The binder covers a largely helical surface of phosphoribosyl-ATP pyrophosphatase from Planctomycetota, where many acidic side chains lie among lysines, histidines and tyrosines. All structures here are predicted, and every gain or loss in binding is a computed judgement of the interface rather than a measurement.

The target sequence is: MPEDDVLNRLMSEIHNKAAQLPEKSYTTHLIRGGVEKMGAKILEEAAEVVDAAEKSTASDNDHLVYEACDVLYHLWVLLGSRGVTVDDLRRELQRREGTSGLEEKASRKAPDAT

The starting design, a 77-residue minibinder that meets it with two helices, is: SEDVEQEIQYVRHRLGWLYSRRKSLLARRRAILAALAAGIDIEENEKALREVNGHIAYANEKIDKYSRKLAAFLALR

Folding the sequences together gives this model.
């Protein structure tokens, strides 16, 4: 199953924390803060990614990768608190690719209306 | 509170990585400075020195930011 990667495991961990709301969890703190708090943290960490990208070189992206993963974590918390899965994201992205292909094929079967 | 404790743990984790990163950057700077003192690849090493100094300054800025956050959370304990 393609769901065994680390992104799936992170989302599963967040789903578990959203269900249990363990008292000594930063994830619980974020979730209890609601969309406003979670959203503010996502935006703050996105600014850290931009900062890191400006300081990175072609040969040294370690800080950029770290900050990018921190954005992903905070985004995953918001999404996971709403029950979203990594498969939901994959399906939407695949739909965008497949829809473009289906629309192109349909255009070839349907002659120009003009 | 338990929320404050979790923020402390998170900030300590970020600081741990930043300290490790700064240690690595300082070691890289020492090697660059040694190469410059030996006259090796001067133009390339002067560029590398500027880059690593920028990375060190950035790491220090983030360490200061998260150290202040840590102090604020510890005060709420």

Each round alters the incumbent, the best design so far, and changes carry forward only when they improve on it.

What does R21->N do in the binder's first helix? The modelled interaction gets weaker. Arginine forms salt bridges with target D60 and D62, whereas the asparagine variant cannot be placed reliably. A short, neutral side chain may simply fail to reach this patch.

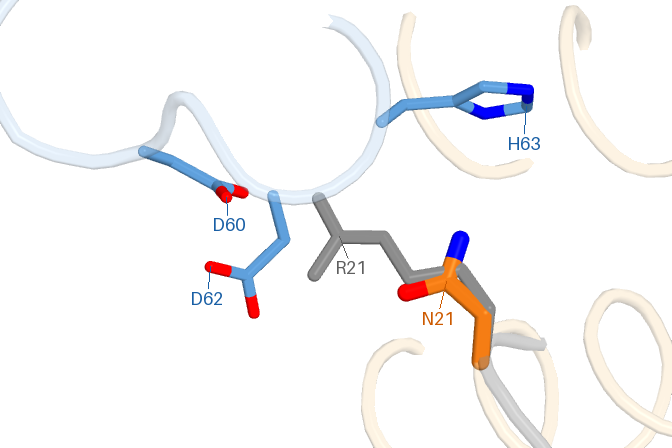
R21->N is overlaid on the earlier pose, with the old side chain gray, the new one orange and target D60, D62 and H63 blue. These views use one predicted model apiece and draw its polar contacts as dashes; the discussion ignores those that don't recur across predictions.

How does E7->V + K62->E fare? It weakens the modelled interaction. Binder E7 only grazes target Y26, while K62, on the second helix, pairs with target E48 and D51. Glutamate could repel those acids, but the new binding position is uncertain and neither change is tested alone.

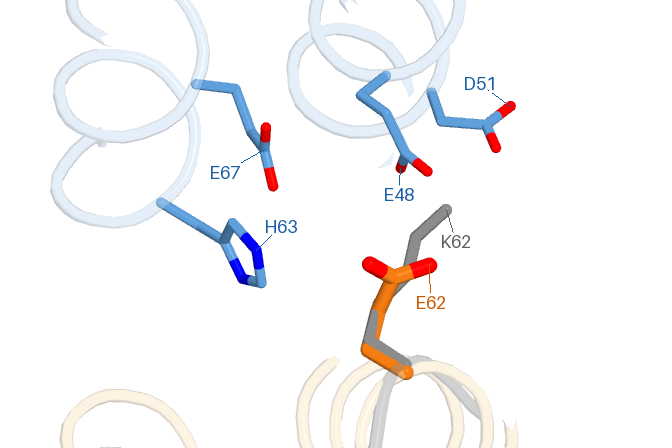
K62->E is overlaid on the earlier pose beside target E48, D51, H63 and E67.

What comes of E7->H + H13->M? The result is a weaker modelled interaction. These first-helix residues start out just brushing target Y26 and Y66, respectively, and the variant has no dependable placement. Such faint contacts do not explain the loss.

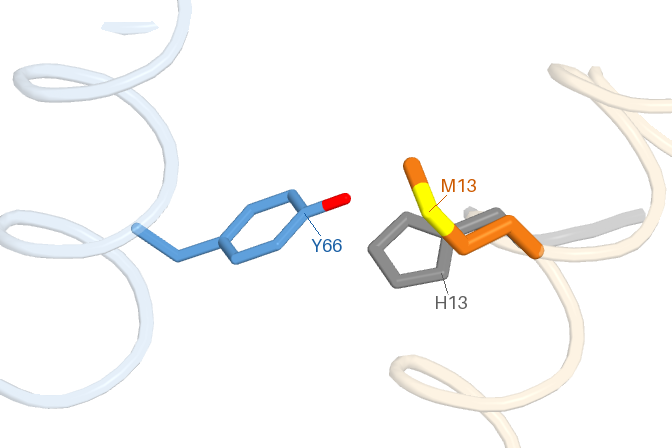
H13->M is overlaid on the earlier pose near target Y66.

And R21->V + Y66->D? Again the modelled interaction weakens. Valine cannot keep the salt bridges to target D60 and D62, and binder position 66, which lightly touches target E48, becomes acidic. Either could hurt, but the variant's arrangement is too uncertain to trace new contacts.

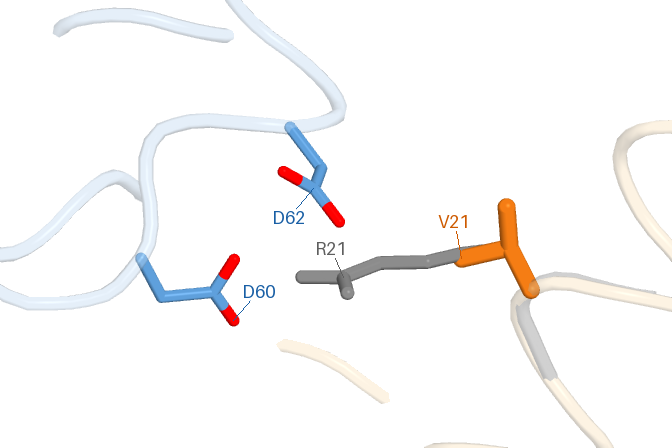
R21->V is overlaid on the earlier pose beside target D60 and D62.

What happens with R21->W? The modelled interaction gets much stronger, making this the incumbent. Tryptophan trades the salt bridges to target D60 and D62 for packing against target H63, suggesting that a large side chain can serve here without charge. Elsewhere, binder E2 gains a hydrogen bond to the backbone of target K24 and binder E7 a salt bridge to target K37, while binder Y58 loses its bond to the backbone of target A52.

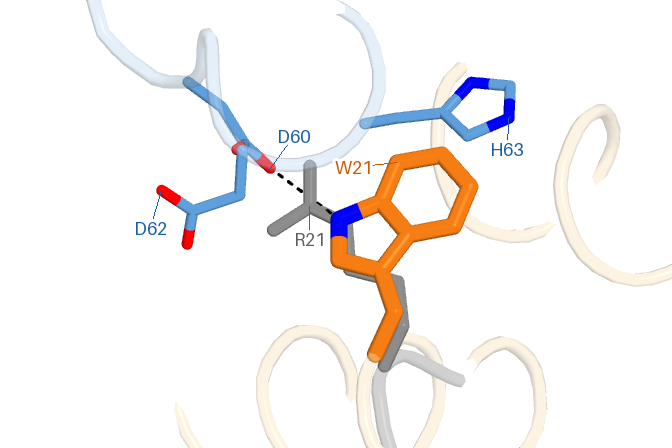
R21->W is shown with target D60, D62 and H63.

What is the effect of E2->A, near the start of the first helix? It leaves the modelled interaction weaker. Glutamate rests against target K24 and hydrogen-bonds to its backbone. Alanine makes no lasting contact, which probably loosens this end of the helix.

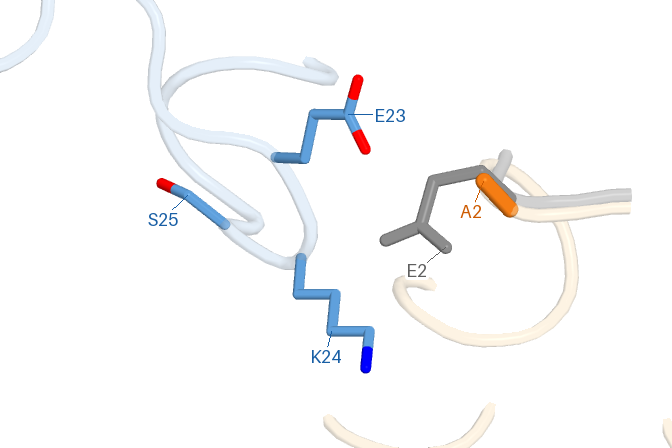
E2->A is shown with target E23, K24 and S25.

How does the design respond to E7->R? Its modelled interaction becomes much weaker. In the incumbent, E7 hydrogen-bonds to target H29 and forms salt bridges with target K37 and K41. With arginine, no trustworthy arrangement emerges, plausibly because a positive charge now faces those lysines.

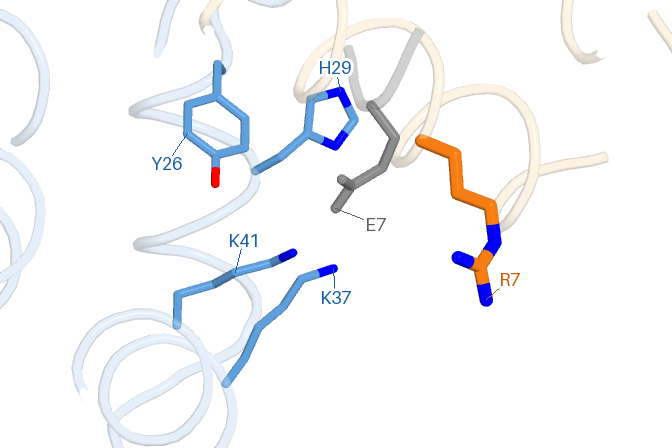
E7->R is shown with target Y26, H29, K37 and K41.

What about the neighbouring change, Q6->I? The modelled interaction weakens sharply. Glutamine lies along target K24, S25, Y26 and H29 and hydrogen-bonds to the Y26 backbone. Isoleucine keeps only the packing with Y26 and H29, and binder E2 stops resting on target K24. Hydrophobic bulk appears to be a poor substitute for the amide.

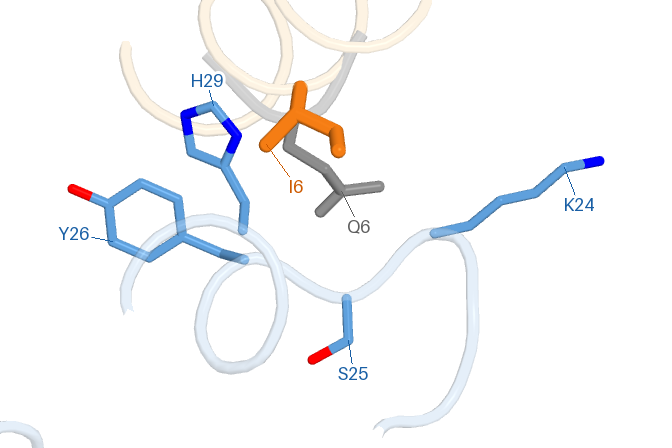
Q6->I is shown with target K24, S25, Y26 and H29.

Where does L25->N, further along the first helix, lead? The modelled interaction stays about the same, so leucine remains. Leucine skims target D60, whereas asparagine hydrogen-bonds to it. Binder W21 also gains contact with target D60, and binder E51 with target T57 and S59, yet these additions bring no clear benefit.

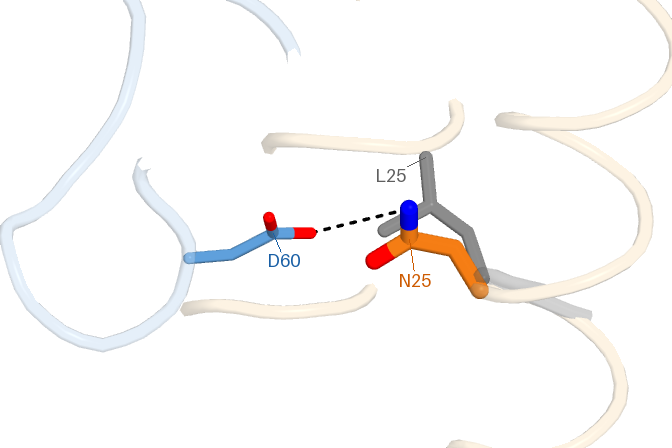
L25->N is shown with target D60.

What does R14->K do in the middle of that helix? It strengthens the modelled interaction and joins W21 in the incumbent. Both side chains form salt bridges with target E45, E67 and D70 and lean on target Y66, so their own contacts do not explain the gain. Lysine may let other residues settle, since binder Y10 gains packing with target D70 and binder E51 reaches target T57 and S59.

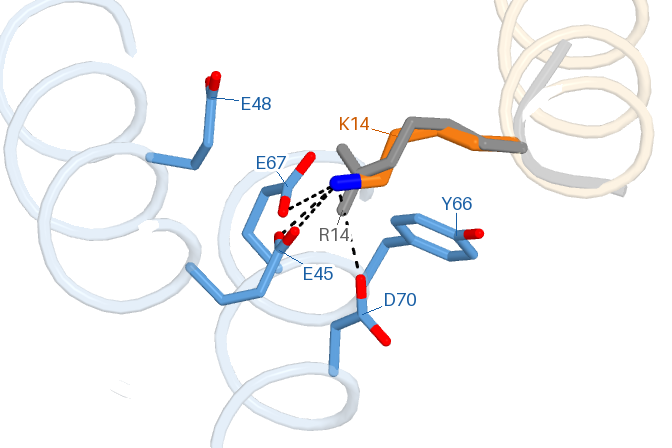
R14->K is shown with target E45, E48, Y66, E67 and D70.

How does Y58->F turn out on the second helix? The modelled interaction is essentially unchanged, and tyrosine stays. Phenylalanine loses the hydrogen bonds to target D51 and the A52 backbone but still sits against target D51, A52, K55 and H63. The ring seems to matter more than the hydroxyl.

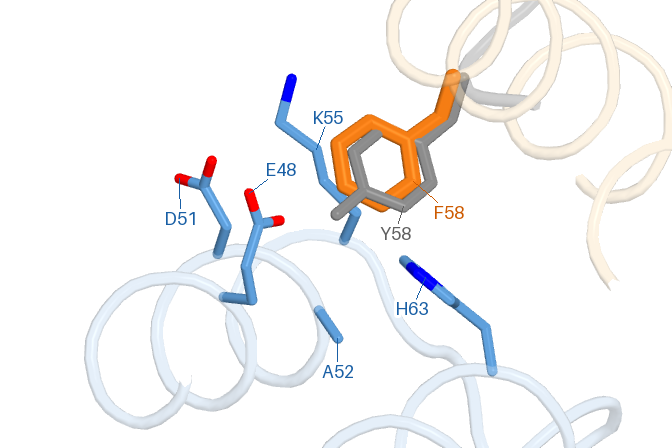
Y58->F is shown with target D51, A52, K55 and H63.

What follows from Q6->G? The modelled interaction gets weaker. Glycine gives up glutamine's packing and its bond to the target backbone, scarcely reaching target Y26 and H29. Binder D3 and Y10 also lose hydrogen bonds to target H29 and D70, respectively, and new packing by binder Q9 and Y10 apparently does not compensate.

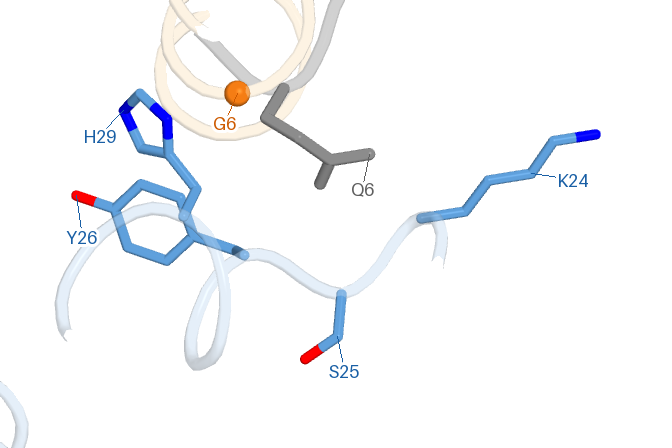
Q6->G is shown with target K24, S25, Y26 and H29.

What happens with W21->R + Y58->H? The modelled interaction grows stronger, and both changes enter the incumbent. Arginine replaces tryptophan's hydrogen bond to target D60 with a salt bridge and keeps the packing against target H63. Histidine retains tyrosine's hydrogen bond to target D51, loses the one to the A52 backbone and adds one to H63, while still lying against A52, K55 and H63. A compact polar ring may suit this site, but neither change can be credited alone.

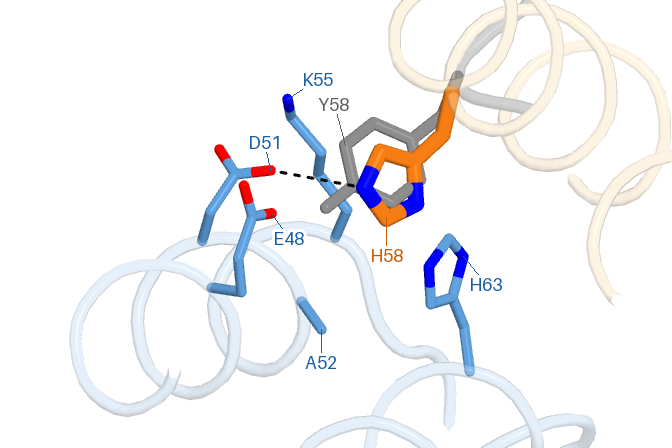
Y58->H is shown with target D51, A52, K55 and H63.

And H58->N? A much weaker modelled interaction results. Asparagine holds on to target H63 but loses histidine's contacts with target D51, A52 and K55. The binder shifts, and its distant E2 and D3 lose contacts with target K24 and H29. Since tyrosine, phenylalanine and histidine all serve here, the missing ring is a likely cause.

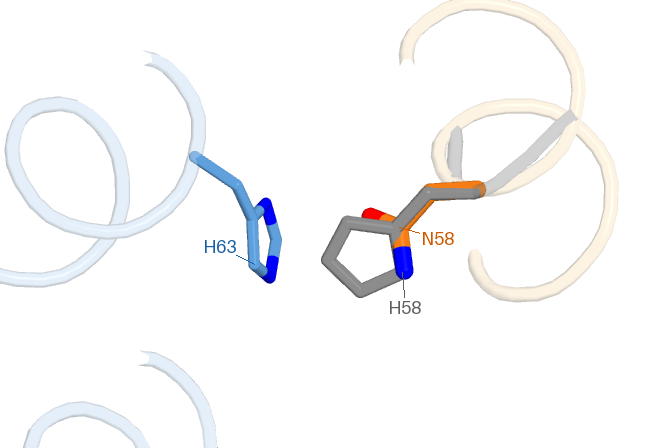
H58->N is shown near target H63, with the old binder overlaid on the new pose.

How does Q6->F + E43->P fare? It makes the modelled interaction much weaker. The binder moves, and phenylalanine lies against target H29, L30, G33, K37 and K41, without glutamine's bond to the Y26 backbone. Binder position 43 has no persistent target contact before or after, though proline could disturb the second helix. The two effects cannot be separated.

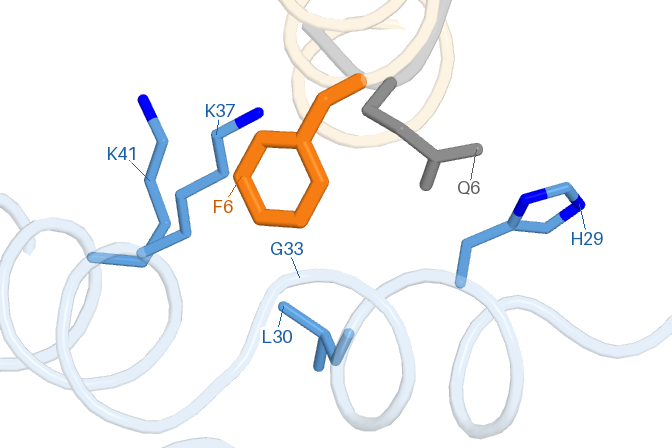
Q6->F is shown with target H29, L30, G33, K37 and K41, with the old binder overlaid on the new pose.

What is the effect of D3->S? The modelled interaction holds roughly level, so aspartate is kept. Aspartate touches and hydrogen-bonds to target H29, while serine hardly meets it, suggesting that this first-helix contact is dispensable.

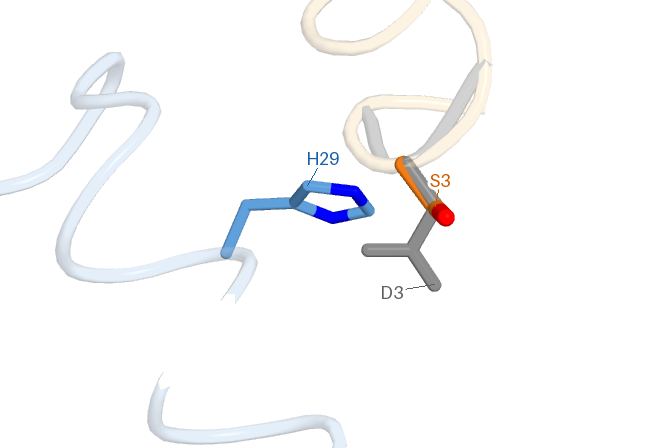
D3->S is shown with target H29.

What does K69->H do on the second helix? The modelled interaction weakens greatly. Lysine forms a salt bridge with target E44, whereas histidine finds no stable partner, probably because it is shorter and mostly uncharged. Binder H55 also loses its packing against target S56.

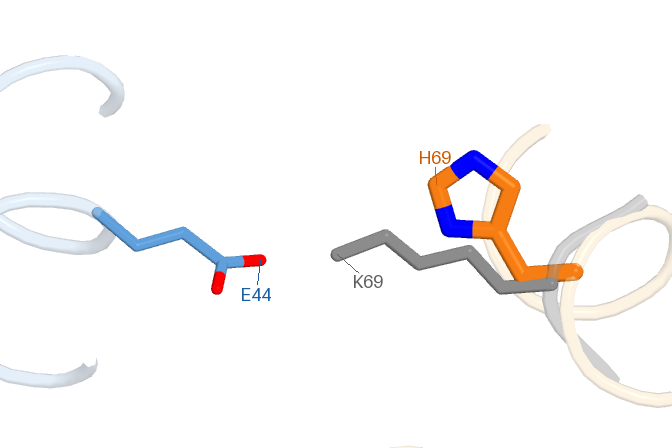
K69->H is shown with target E44.

The best design overall carries R14->K + Y58->H, with position 21 back at its original arginine, and its modelled interaction is much stronger than the starting design's.

Its sequence is: SEDVEQEIQYVRHKLGWLYSRRKSLLARRRAILAALAAGIDIEENEKALREVNGHIAHANEKIDKYSRKLAAFLALR

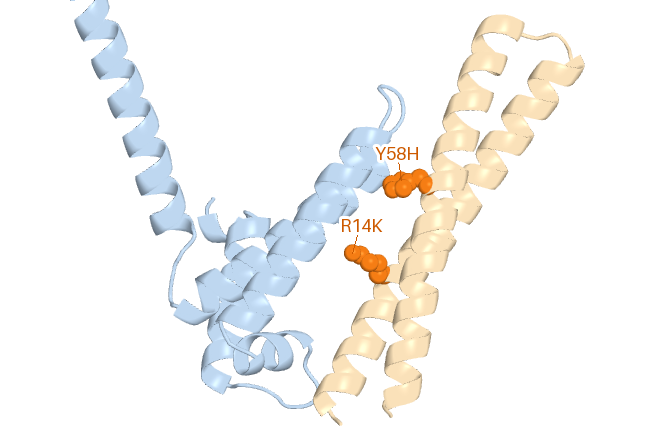
The final complex shows the target in pale blue and the binder in pale orange, with R14->K and Y58->H as orange spheres.

What, then, does this target want from a binder? The predictions favor positive side chains facing its acids: binder K14 at target E45, E67 and D70, binder K62 at target E48 and D51, and binder K69 at target E44. Near the target's lysines they favor glutamates at binder positions 2 and 7. They also favor glutamine at 6 to bond with the target backbone, a ring at 58, and a large residue, arginine or tryptophan, at 21. Binder Y10 and W17 supply aromatic packing, though no round tests them.

The predictions argue against reversing the charge at 7, and possibly at 62, removing the ring at 58, putting isoleucine or glycine at 6, or shortening the side chains at 2, 21 and 69. A single hydrogen bond gained at 25 or lost at 3 makes little predicted difference.